Designing an antibody against a Lightbulbvirus protein

A tryptophan sits on a strand of the target, just after two acidic residues and just before a phenylalanine. This stretch lies within the binding site on the Gfo/Idh/MocA-like oxidoreductase C-terminal domain-containing protein from Lightbulbvirus. The binder is an antibody Fv, numbered sequentially along each chain.

Target sequence, possibly a single domain: MIRLNKYYTISSDKNNWILNYEKERFDEVKGKTITSKDEWFFSKLEDALKNFINASIKDVEKGQTILDAINSAHETIKNVKWDK

Starting design: VH: EVQLVESGGGLVQPGGSLRLSCAASGFNLRYYEIHWVRQAPGKGLEWVAYIRPEVGMISYADSVKGRFTISADTSKNTAYLQMNSLRAEDTAVYYCARVDTEDVSIRALDYWGQGTLVTVSS VL: DIQMTQSPSSLSASVGDRVTITCRASQSIRSYLAWYQQKPGKAPKLLIYSASSLQSGVPSRFSGSGSGTDFTLTISSLQPEDFATYYCQQGLSFPRTFGQGTKVEIK

Co-folded model of the target and the binder:
């Protein structure tokens, strides 16, 4: 398991690379805190990382430009420890 | 209570464009997957596109990449499918459907709209 | 892309018969398989999710089994209202893919 940031990790099984997402949020319709989760399966690690970058630019924080979000996601990938 | 209603279908010439809408009620579209699935007359089901608005994840079938764009307006609780460069083979009933995201193991389309017909013909 | 192959393409059966439809994936999809029923002129309806879990409101005569690549939908005692086309769908990876469908006709 490789942690990309607070909300995303990459894991694998025999056949797949898996991009995992987990974030707690308040669900106003249900009136309670729930855990938003997802798992995306790819045959290639490159595709998992590309989708992480795309998801990260959609989650642009207030005051952050789209270019800054792209650069931040790329820096996250460059700093991933691949020794395992 | 959960309801999906498609609209925007019609007759269009090849090369033309249409925008389909999927109005959701009974749930917050931001936190669910919305899929478009089409069915040509007399044929089986073909998955077209998906969006997960909370995280902005999108995917398309190869047959529509570059021509179709899925989007969502969470303030209107509505998803859209913009269809450009339409071809005769795009003629189908287009359904929108949702996936409940509370359990990632489900991954199944639990509620479907009634469908909207798109006819691409000269 | 993961190819989903259903068998048979069509079948005829009598009320009360046990009906089995199979679905094979071109590679493992774990248990991420759904079964849908579609009647003429209607939207599909979810029957089974996660290979074997029965959707709420679906009669208990429907059941699903399998994992990996080989999956089965069983109708234990066919009823007249089960005349429909049945589709399997893998939910592991994108693009999502459906089987070609199995048309069930009541004799």
């Amino acid at each position: 398991m490789i942690r990309l940031n607070k909300y995303y990790t990459i894991s694998s099984d025999k056949n797949n690379w898996i991009l995992n997402y987990e974030k707690e949020r308040f669900d106003e319709v249900k009136g309670k805190t729930i855990t938003s989760k997802d798992e995306w399966f790819f045959s290639k690690l490159e595709d998992a990382l590309k989708n992480f970058i795309n998801a990260s630019i959609k989650d642009v924080e207030k005051g952050q430009t789209i270019l800054d979000a792209i650069n931040s996601a790329h820096e996250t990938i460059k700093n991933v420890k691949w020794d395992k | 209570e959960v309801q999906l209603v498609e609209s925007g279908g019609g007759l269009v010439q090849p090369g033309g464009s249409l925008r389909l809408s999927c109005a959701a009620s009974g749930f917050n579209l931001r936190y669910y997957e919305i899929h478009w699935v089409r069915q040509a007359p007399g044929k089986g089901l073909e998955w077209v596109a998906y969006i997960r608005p909370e995280v902005g994840m999108i995917s398309y079938a190869d047959s529509v990449k570059g021509r179709f764009t899925i989007s969502a307006d969470t303030s209107k609780n509505t998803a859209y499918l913009q269809m450009n460069s339409l071809r005769a083979e795009d003629t189908a009933v287009y359904y929108c459907a949702r996936v409940d995201t509370e359990d990632v193991s489900i991954r199944a389309l639990d509620y479907w709209g009634q469908g909207t017909l798109v006819t691409v013909s000269s | 892309d993961i190819q989903m192959t259903q068998s048979p393409s069509s079948l005829s059966a009598s009320v009360g018969d046990r009906v089995t439809i199979t679905c094979r994936a071109s590679q493992s999809i774990r248990s991420y398989l759904a079964w849908y029923q579609q009647k003429p002129g209607k939207a599909p309806k979810l029957l089974i999710y996660s290979a074997s879990s029965l959707q709420s409101g679906v009669p208990s005569r429907f059941s699903g089994s399998g994992s990996g690549t080989d999956f089965t939908l069983t109708i234990s005692s066919l009823q007249p209202e089960d005349f429909a086309t049945y589709y399997c769908q893998q939910g592991l990876s994108f693009p999502r893919t459906f089987g070609q469908g199995t048309k069930v006709e009541i004799k």

All structures and effects here come from comparing computer predictions of the interface, and none is measured. Each variant is built on the best design so far, called the parent, and compared with it. Binder residues are marked VH or VL.

1. Our calculations indicate that VH R52S disfavors complex formation. In CDR-H2, the arginine packs against target D38, forms a salt bridge with it and hydrogen-bonds to the backbone of target K37. Serine only grazes that aspartate, so it is probably too short for this position.

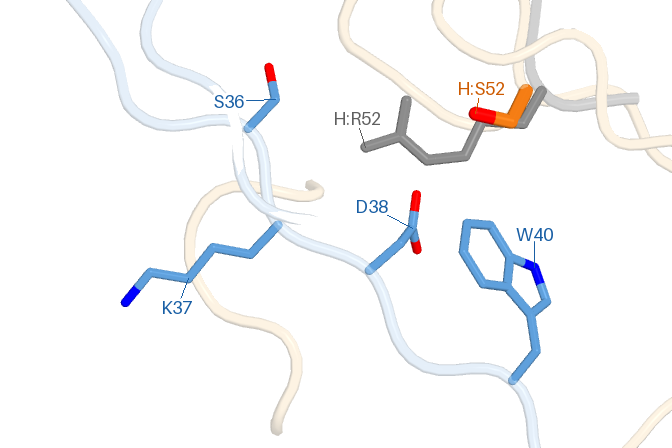
VH R52S near target S36, K37, D38 and W40, with the old side chain gray, the new one orange and target residues blue. In every panel, a dashed line is a polar contact in that particular model; the description keeps to bonds found in a majority of the models.

2. The combination VH N28Y/G56R/R107K with VL S93W reduces predicted affinity. VH Y28 reaches target E28 and V29, VH R56 pairs with target D59, and VL W93 spreads from target F41 onto N16 and F42. VH K107 trades the arginine's contacts with target E39 and F41 for a salt bridge to D38. The added contacts do not explain the decline.

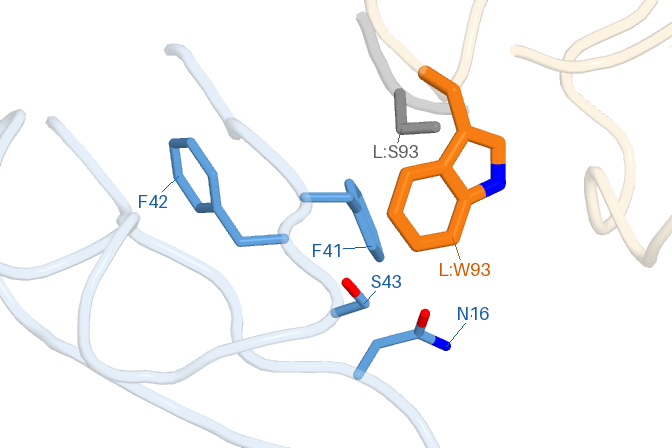
VL S93W with target N16, F41, F42 and S43.

3. Grafting VH E33N onto the parent improves its modelled grip. This CDR-H1 glutamate holds a negative charge close to target D38, whereas the neutral asparagine hydrogen-bonds to it. Turning a repulsion into a polar contact is the likely benefit, and VH R52 also gains a hydrogen bond to target S36. This variant becomes the parent.

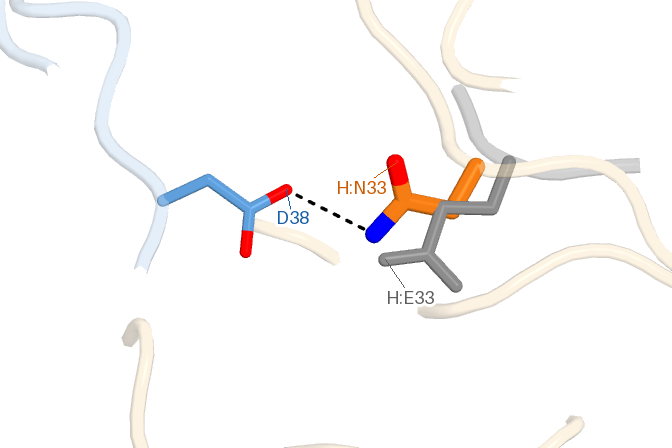
VH E33N beside target D38.

4. Introducing VH N28F/R30P leaves predicted affinity about the same. Both asparagine and phenylalanine at VH 28 merely brush target V29. Proline removes a positive charge near target R25 but makes no lasting contact. These CDR-H1 positions seem peripheral, and the parent stays.

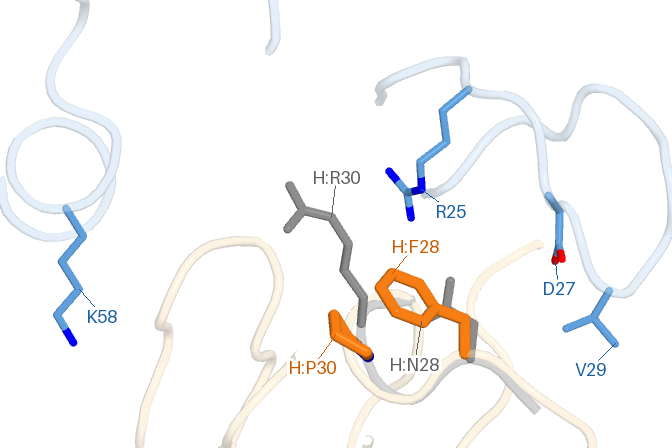
VH N28F/R30P with target R25, D27, V29 and K58.

5. With VH E54D/R107K in place, the binder is expected to bind better. The shorter VH D54 gives up hydrogen bonds to target Y21 and S36 and a salt bridge to R25. In CDR-H3, VH K107 keeps the hydrogen bond to the backbone of target E39, leaves F41 and moves its salt bridge from E39 to D38. VH R52 now also packs on target Y21. Neither substitution can take sole credit, and both are carried forward.

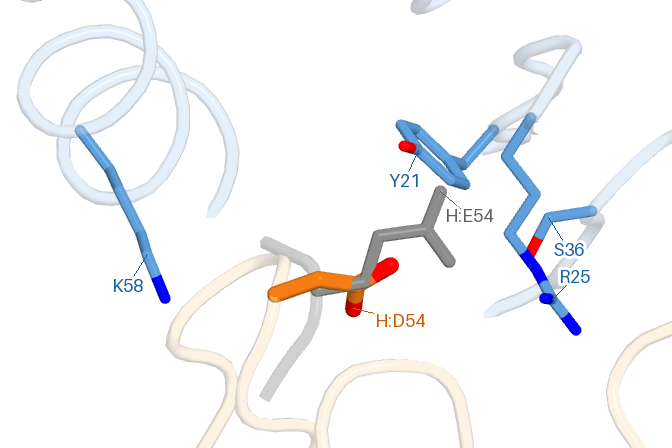
VH E54D with target Y21, R25, S36 and K58.

6. The calculations indicate that VH R52I strongly disfavors complex formation. Isoleucine rests on target W40 but gives up all of the arginine's contacts with target Y21, S36, K37 and D38. VH V55 also slips off target W40. As with serine, a shorter side chain apparently cannot fill this space.

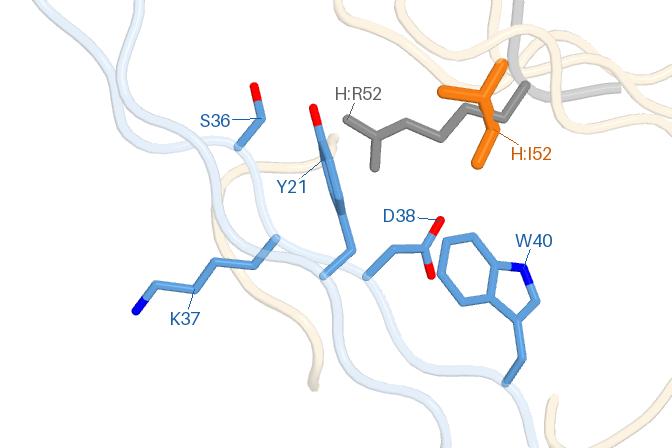
VH R52I with target Y21, S36, K37, D38 and W40.

7. Pairing VH N33D with VL F94I sharply reduces predicted affinity. Aspartate replaces the hydrogen bond to target D38 with a like charge, and VH R52 stops packing on target Y21 and D38. VL I94 loses the phenylalanine's faint touch on target W40. Repulsion is the likelier cause, given variant 3, though it is not isolated here.

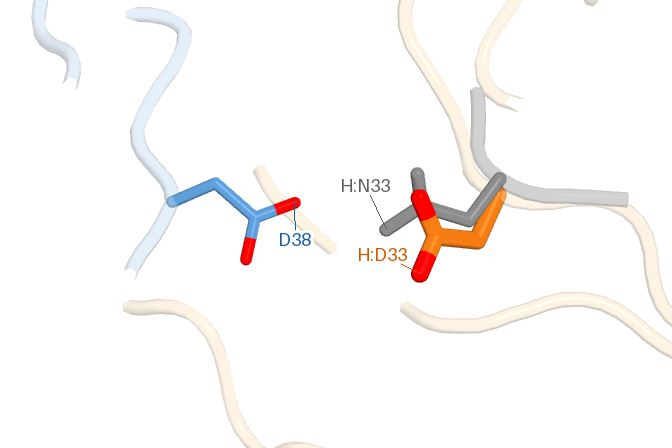
VH N33D beside target D38.

8. Adding VH G26A/V55I/V104H/K107P to the parent loosens its modelled grip. VH A26 and I55 keep much the same contacts as before. In CDR-H3, histidine loses the valine's packing along target K37, D38 and E39, while proline abandons the lysine's salt bridge and hydrogen bond. These losses may outweigh the contacts gained by neighboring loop residues.

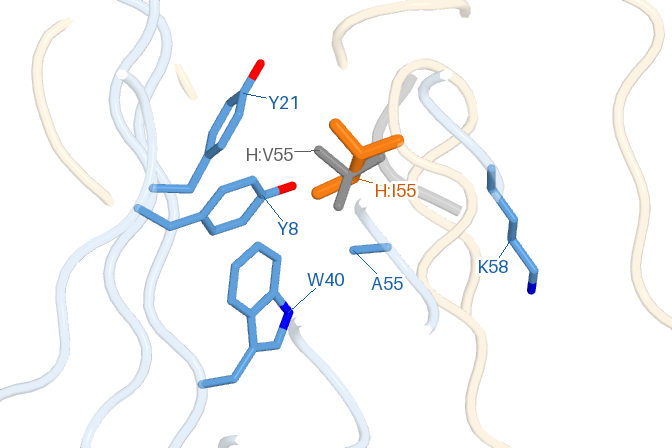
VH V55I with target Y8, Y21, W40, A55 and K58.

9. Introducing VH G26S keeps predicted affinity roughly level. Glycine and serine both only skim target V29 from CDR-H1, so the added hydroxyl seems to have little to work with. The parent is retained.

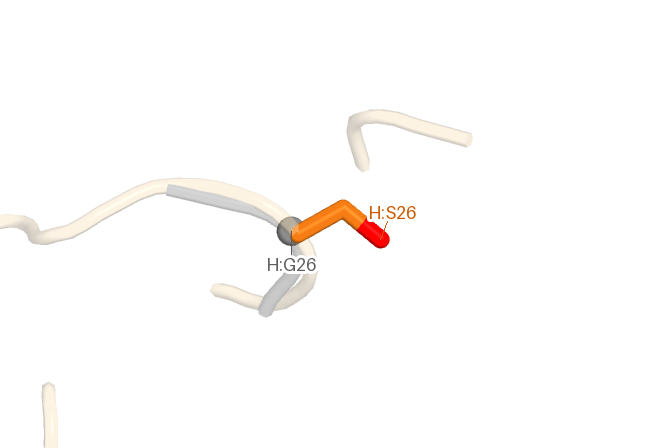
VH G26S, with no target residue close enough to be drawn.

10. With VH Y50D/V55L/T101S/V104P in place, the binder is expected to bind far worse. VH L55 and P104 preserve the earlier packing. However, VH D50 loses the tyrosine's hydrogen bond to target W40, VH S101 loses a backbone-to-backbone bond with target K37, and VH R52 stops packing on target Y21 and D38. Losing several central contacts together could account for the large drop.

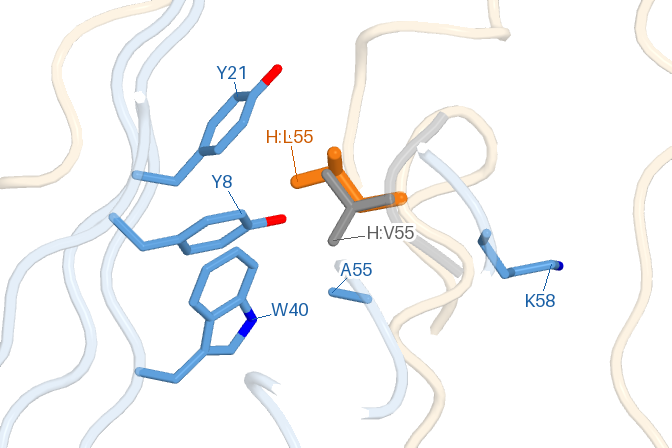
VH V55L with target Y8, Y21, W40, A55 and K58.

11. Our calculations indicate that VH Y32E is about neutral toward complex formation. The CDR-H1 tyrosine only brushes target R25 and D27, and glutamate brushes R25 without forming a salt bridge. An opposite charge nearby is apparently not enough, and the parent stands.

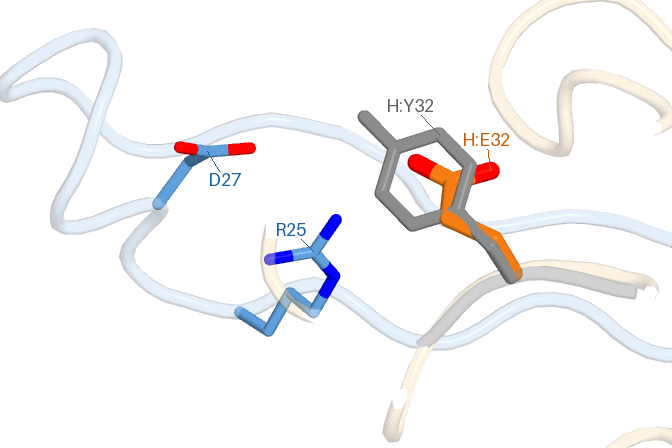
VH Y32E with target R25 and D27.

12. The VH D54F substitution reduces predicted affinity. Aspartate makes only light contact with target Y21 and S36, while phenylalanine packs on target R25. VH Y31 gains contacts, but VH R52 loses its packing on target D38. The ring may disturb CDR-H2, and it removes a negative charge from the vicinity of the target's arginine.

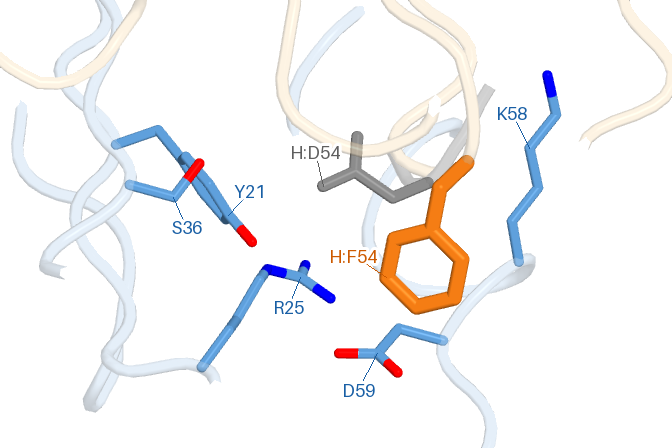
VH D54F with target Y21, R25, S36, K58 and D59.

13. Grafting VH Y31G and VL L92P onto the parent weakens its modelled hold. Glycine has no side chain to replace the tyrosine's packing on target R25, while the CDR-L3 proline still meets target F41. The lost packing is a plausible cause, though both substitutions could also alter loop shape.

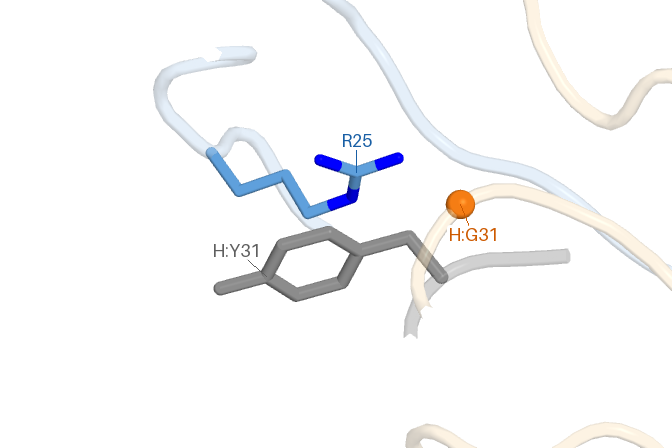
VH Y31G beside target R25.

14. Introducing VH R30E/Y31L/R52F with VL L92K raises predicted affinity. VH F52 gives up the arginine's polar bonds but keeps its packing on target Y21 and D38, which suggests that bulk and reach can serve without a charge. VH L31 packs on target D27 as well as R25, VH E30 grazes R25, and VL K92 stays against target F41. New hydrogen bonds join VH Y50 to target D38 and VH T101 to target S36. The gain belongs to the group, and all four enter the parent.

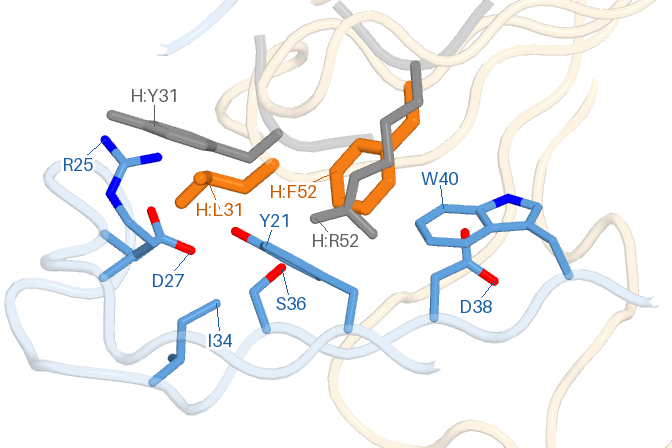
VH Y31L/R52F with target Y21, R25, D27, I34, S36, D38 and W40.

15. With VH D100T in place, the binder is expected to bind about as well as before. Neither side chain at this CDR-H3 position holds on to the target. VH E102 comes near the like charge of target D27 without evident cost, and the parent is unchanged.

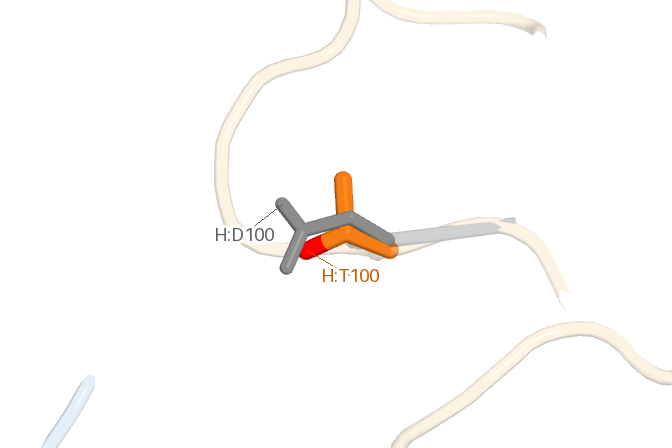
VH D100T, with no target residue near enough to be shown.

16. The calculations indicate that VH L31K/N33Y/M57L with VL F94Y strongly disfavors complex formation. In the parent, these positions engage target R25, D27, D38, W40 and N51. The variant cannot be placed reliably on the target, so there are no new contacts to interpret and no single substitution to blame.

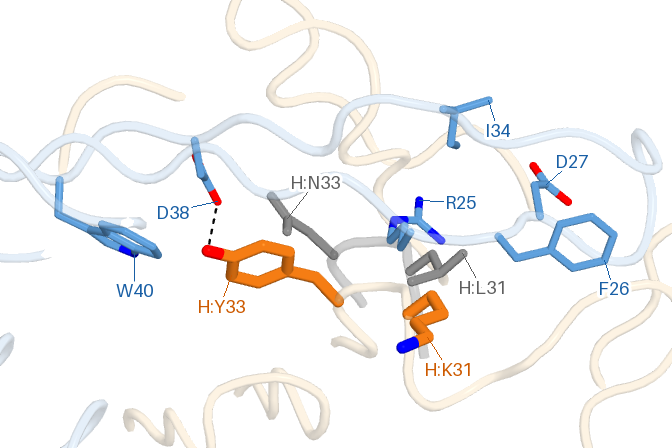
VH L31K/N33Y with target R25, F26, D27, I34, D38 and W40.

17. The combination VH E30L/D54E/V104Y with VL R30Q reduces predicted affinity. VH L30 remains marginal. VH E54 keeps the salt bridge to target R25 that aspartate makes in this parent, and adds hydrogen bonds to target Y21 and S36. However, VH Y104 loses the valine's packing on target D38 and E39, VL Q30 loses the salt bridge to target D13, and both VL Q30 and Y32 stop packing on target F41. These losses may outweigh new contacts made by CDR-H3.

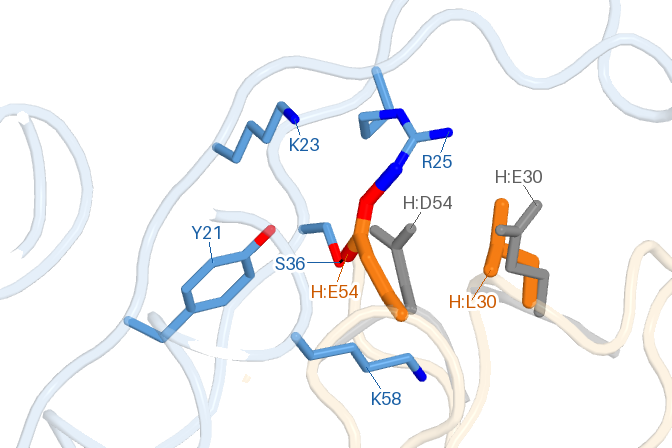
VH E30L/D54E with target Y21, K23, R25, S36 and K58.

18. Grafting VH N28S/L31F/M57L and VL R30G onto the parent greatly loosens its modelled grip. VH S28 hydrogen-bonds to target D27, and VH F31 extends onto target F26 and I34. VH L57 stays on target W40 but exchanges N51 for A55, and VH T101 loses its bond to target S36. In CDR-L1, glycine removes the arginine's contacts with target D13 and F41. That echoes variant 17, although neither isolates the substitution.

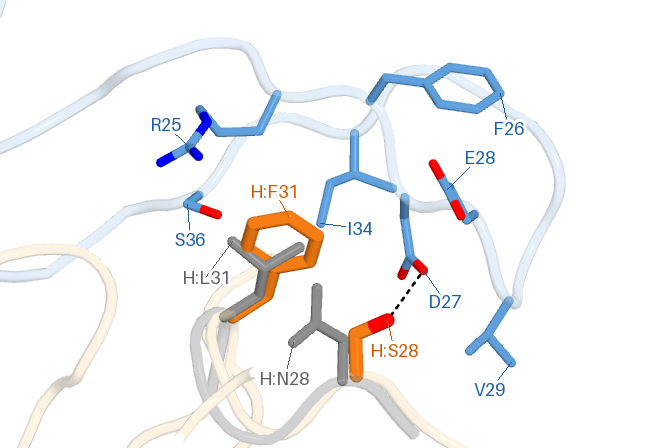
VH N28S/L31F with target R25, F26, D27, V29, I34 and S36.

The best design overall is variant 14, which carries VH R30E/Y31L/E33N/R52F/E54D/R107K and VL L92K. It is predicted to bind far better than the start, with a confidently modelled interface.

Final design: VH: EVQLVESGGGLVQPGGSLRLSCAASGFNLELYNIHWVRQAPGKGLEWVAYIFPDVGMISYADSVKGRFTISADTSKNTAYLQMNSLRAEDTAVYYCARVDTEDVSIKALDYWGQGTLVTVSS VL: DIQMTQSPSSLSASVGDRVTITCRASQSIRSYLAWYQQKPGKAPKLLIYSASSLQSGVPSRFSGSGSGTDFTLTISSLQPEDFATYYCQQGKSFPRTFGQGTKVEIK

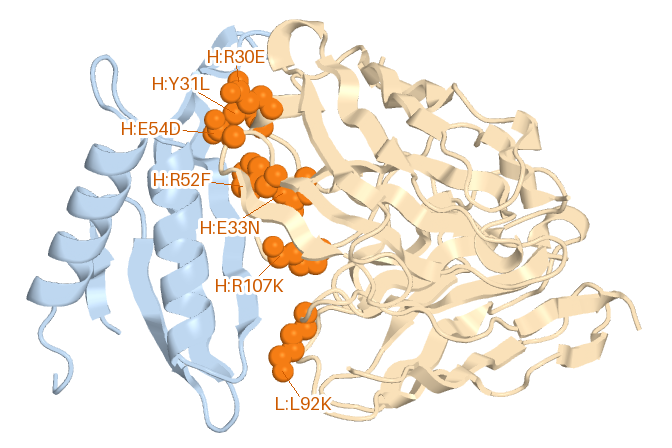
The whole final complex, with the target pale blue, the binder pale orange and side chains that differ from the start as orange spheres.

The predictions favor a binder that surrounds target D38 with compatible partners: a neutral hydrogen-bond donor at VH 33, tyrosine at VH 50 and lysine at VH 107. The clearest single gain comes from replacing the acid at VH 33 with asparagine. VH 52 appears to need a large side chain, such as arginine or phenylalanine, that reaches target Y21 and D38. Along the same target strand, VH T101 supplies hydrogen bonds and the compact VH V104 supplies packing.

Around that center, the favored design covers target W40 with VH M57 and VL F94, and target F41 with VL R30, Y32 and K92. Target R25 meets leucine at VH 31 and an acid at VH 54, while VL R30 pairs with target D13 and VH E102 with target K30. Most of these preferences rest on modelled contacts and grouped substitutions, so they are less certain.

The predictions argue against an acid at VH 33, serine or isoleucine at VH 52, and phenylalanine at VH 54. More tentatively, they discourage bulky rings at VH 104, leucine at VH 57 and removal of VL R30. The substitutions tried alone at VH 26, 32 and 100 make little difference, and extra contacts at the rim do not appear to make up for losses along the target's central strand.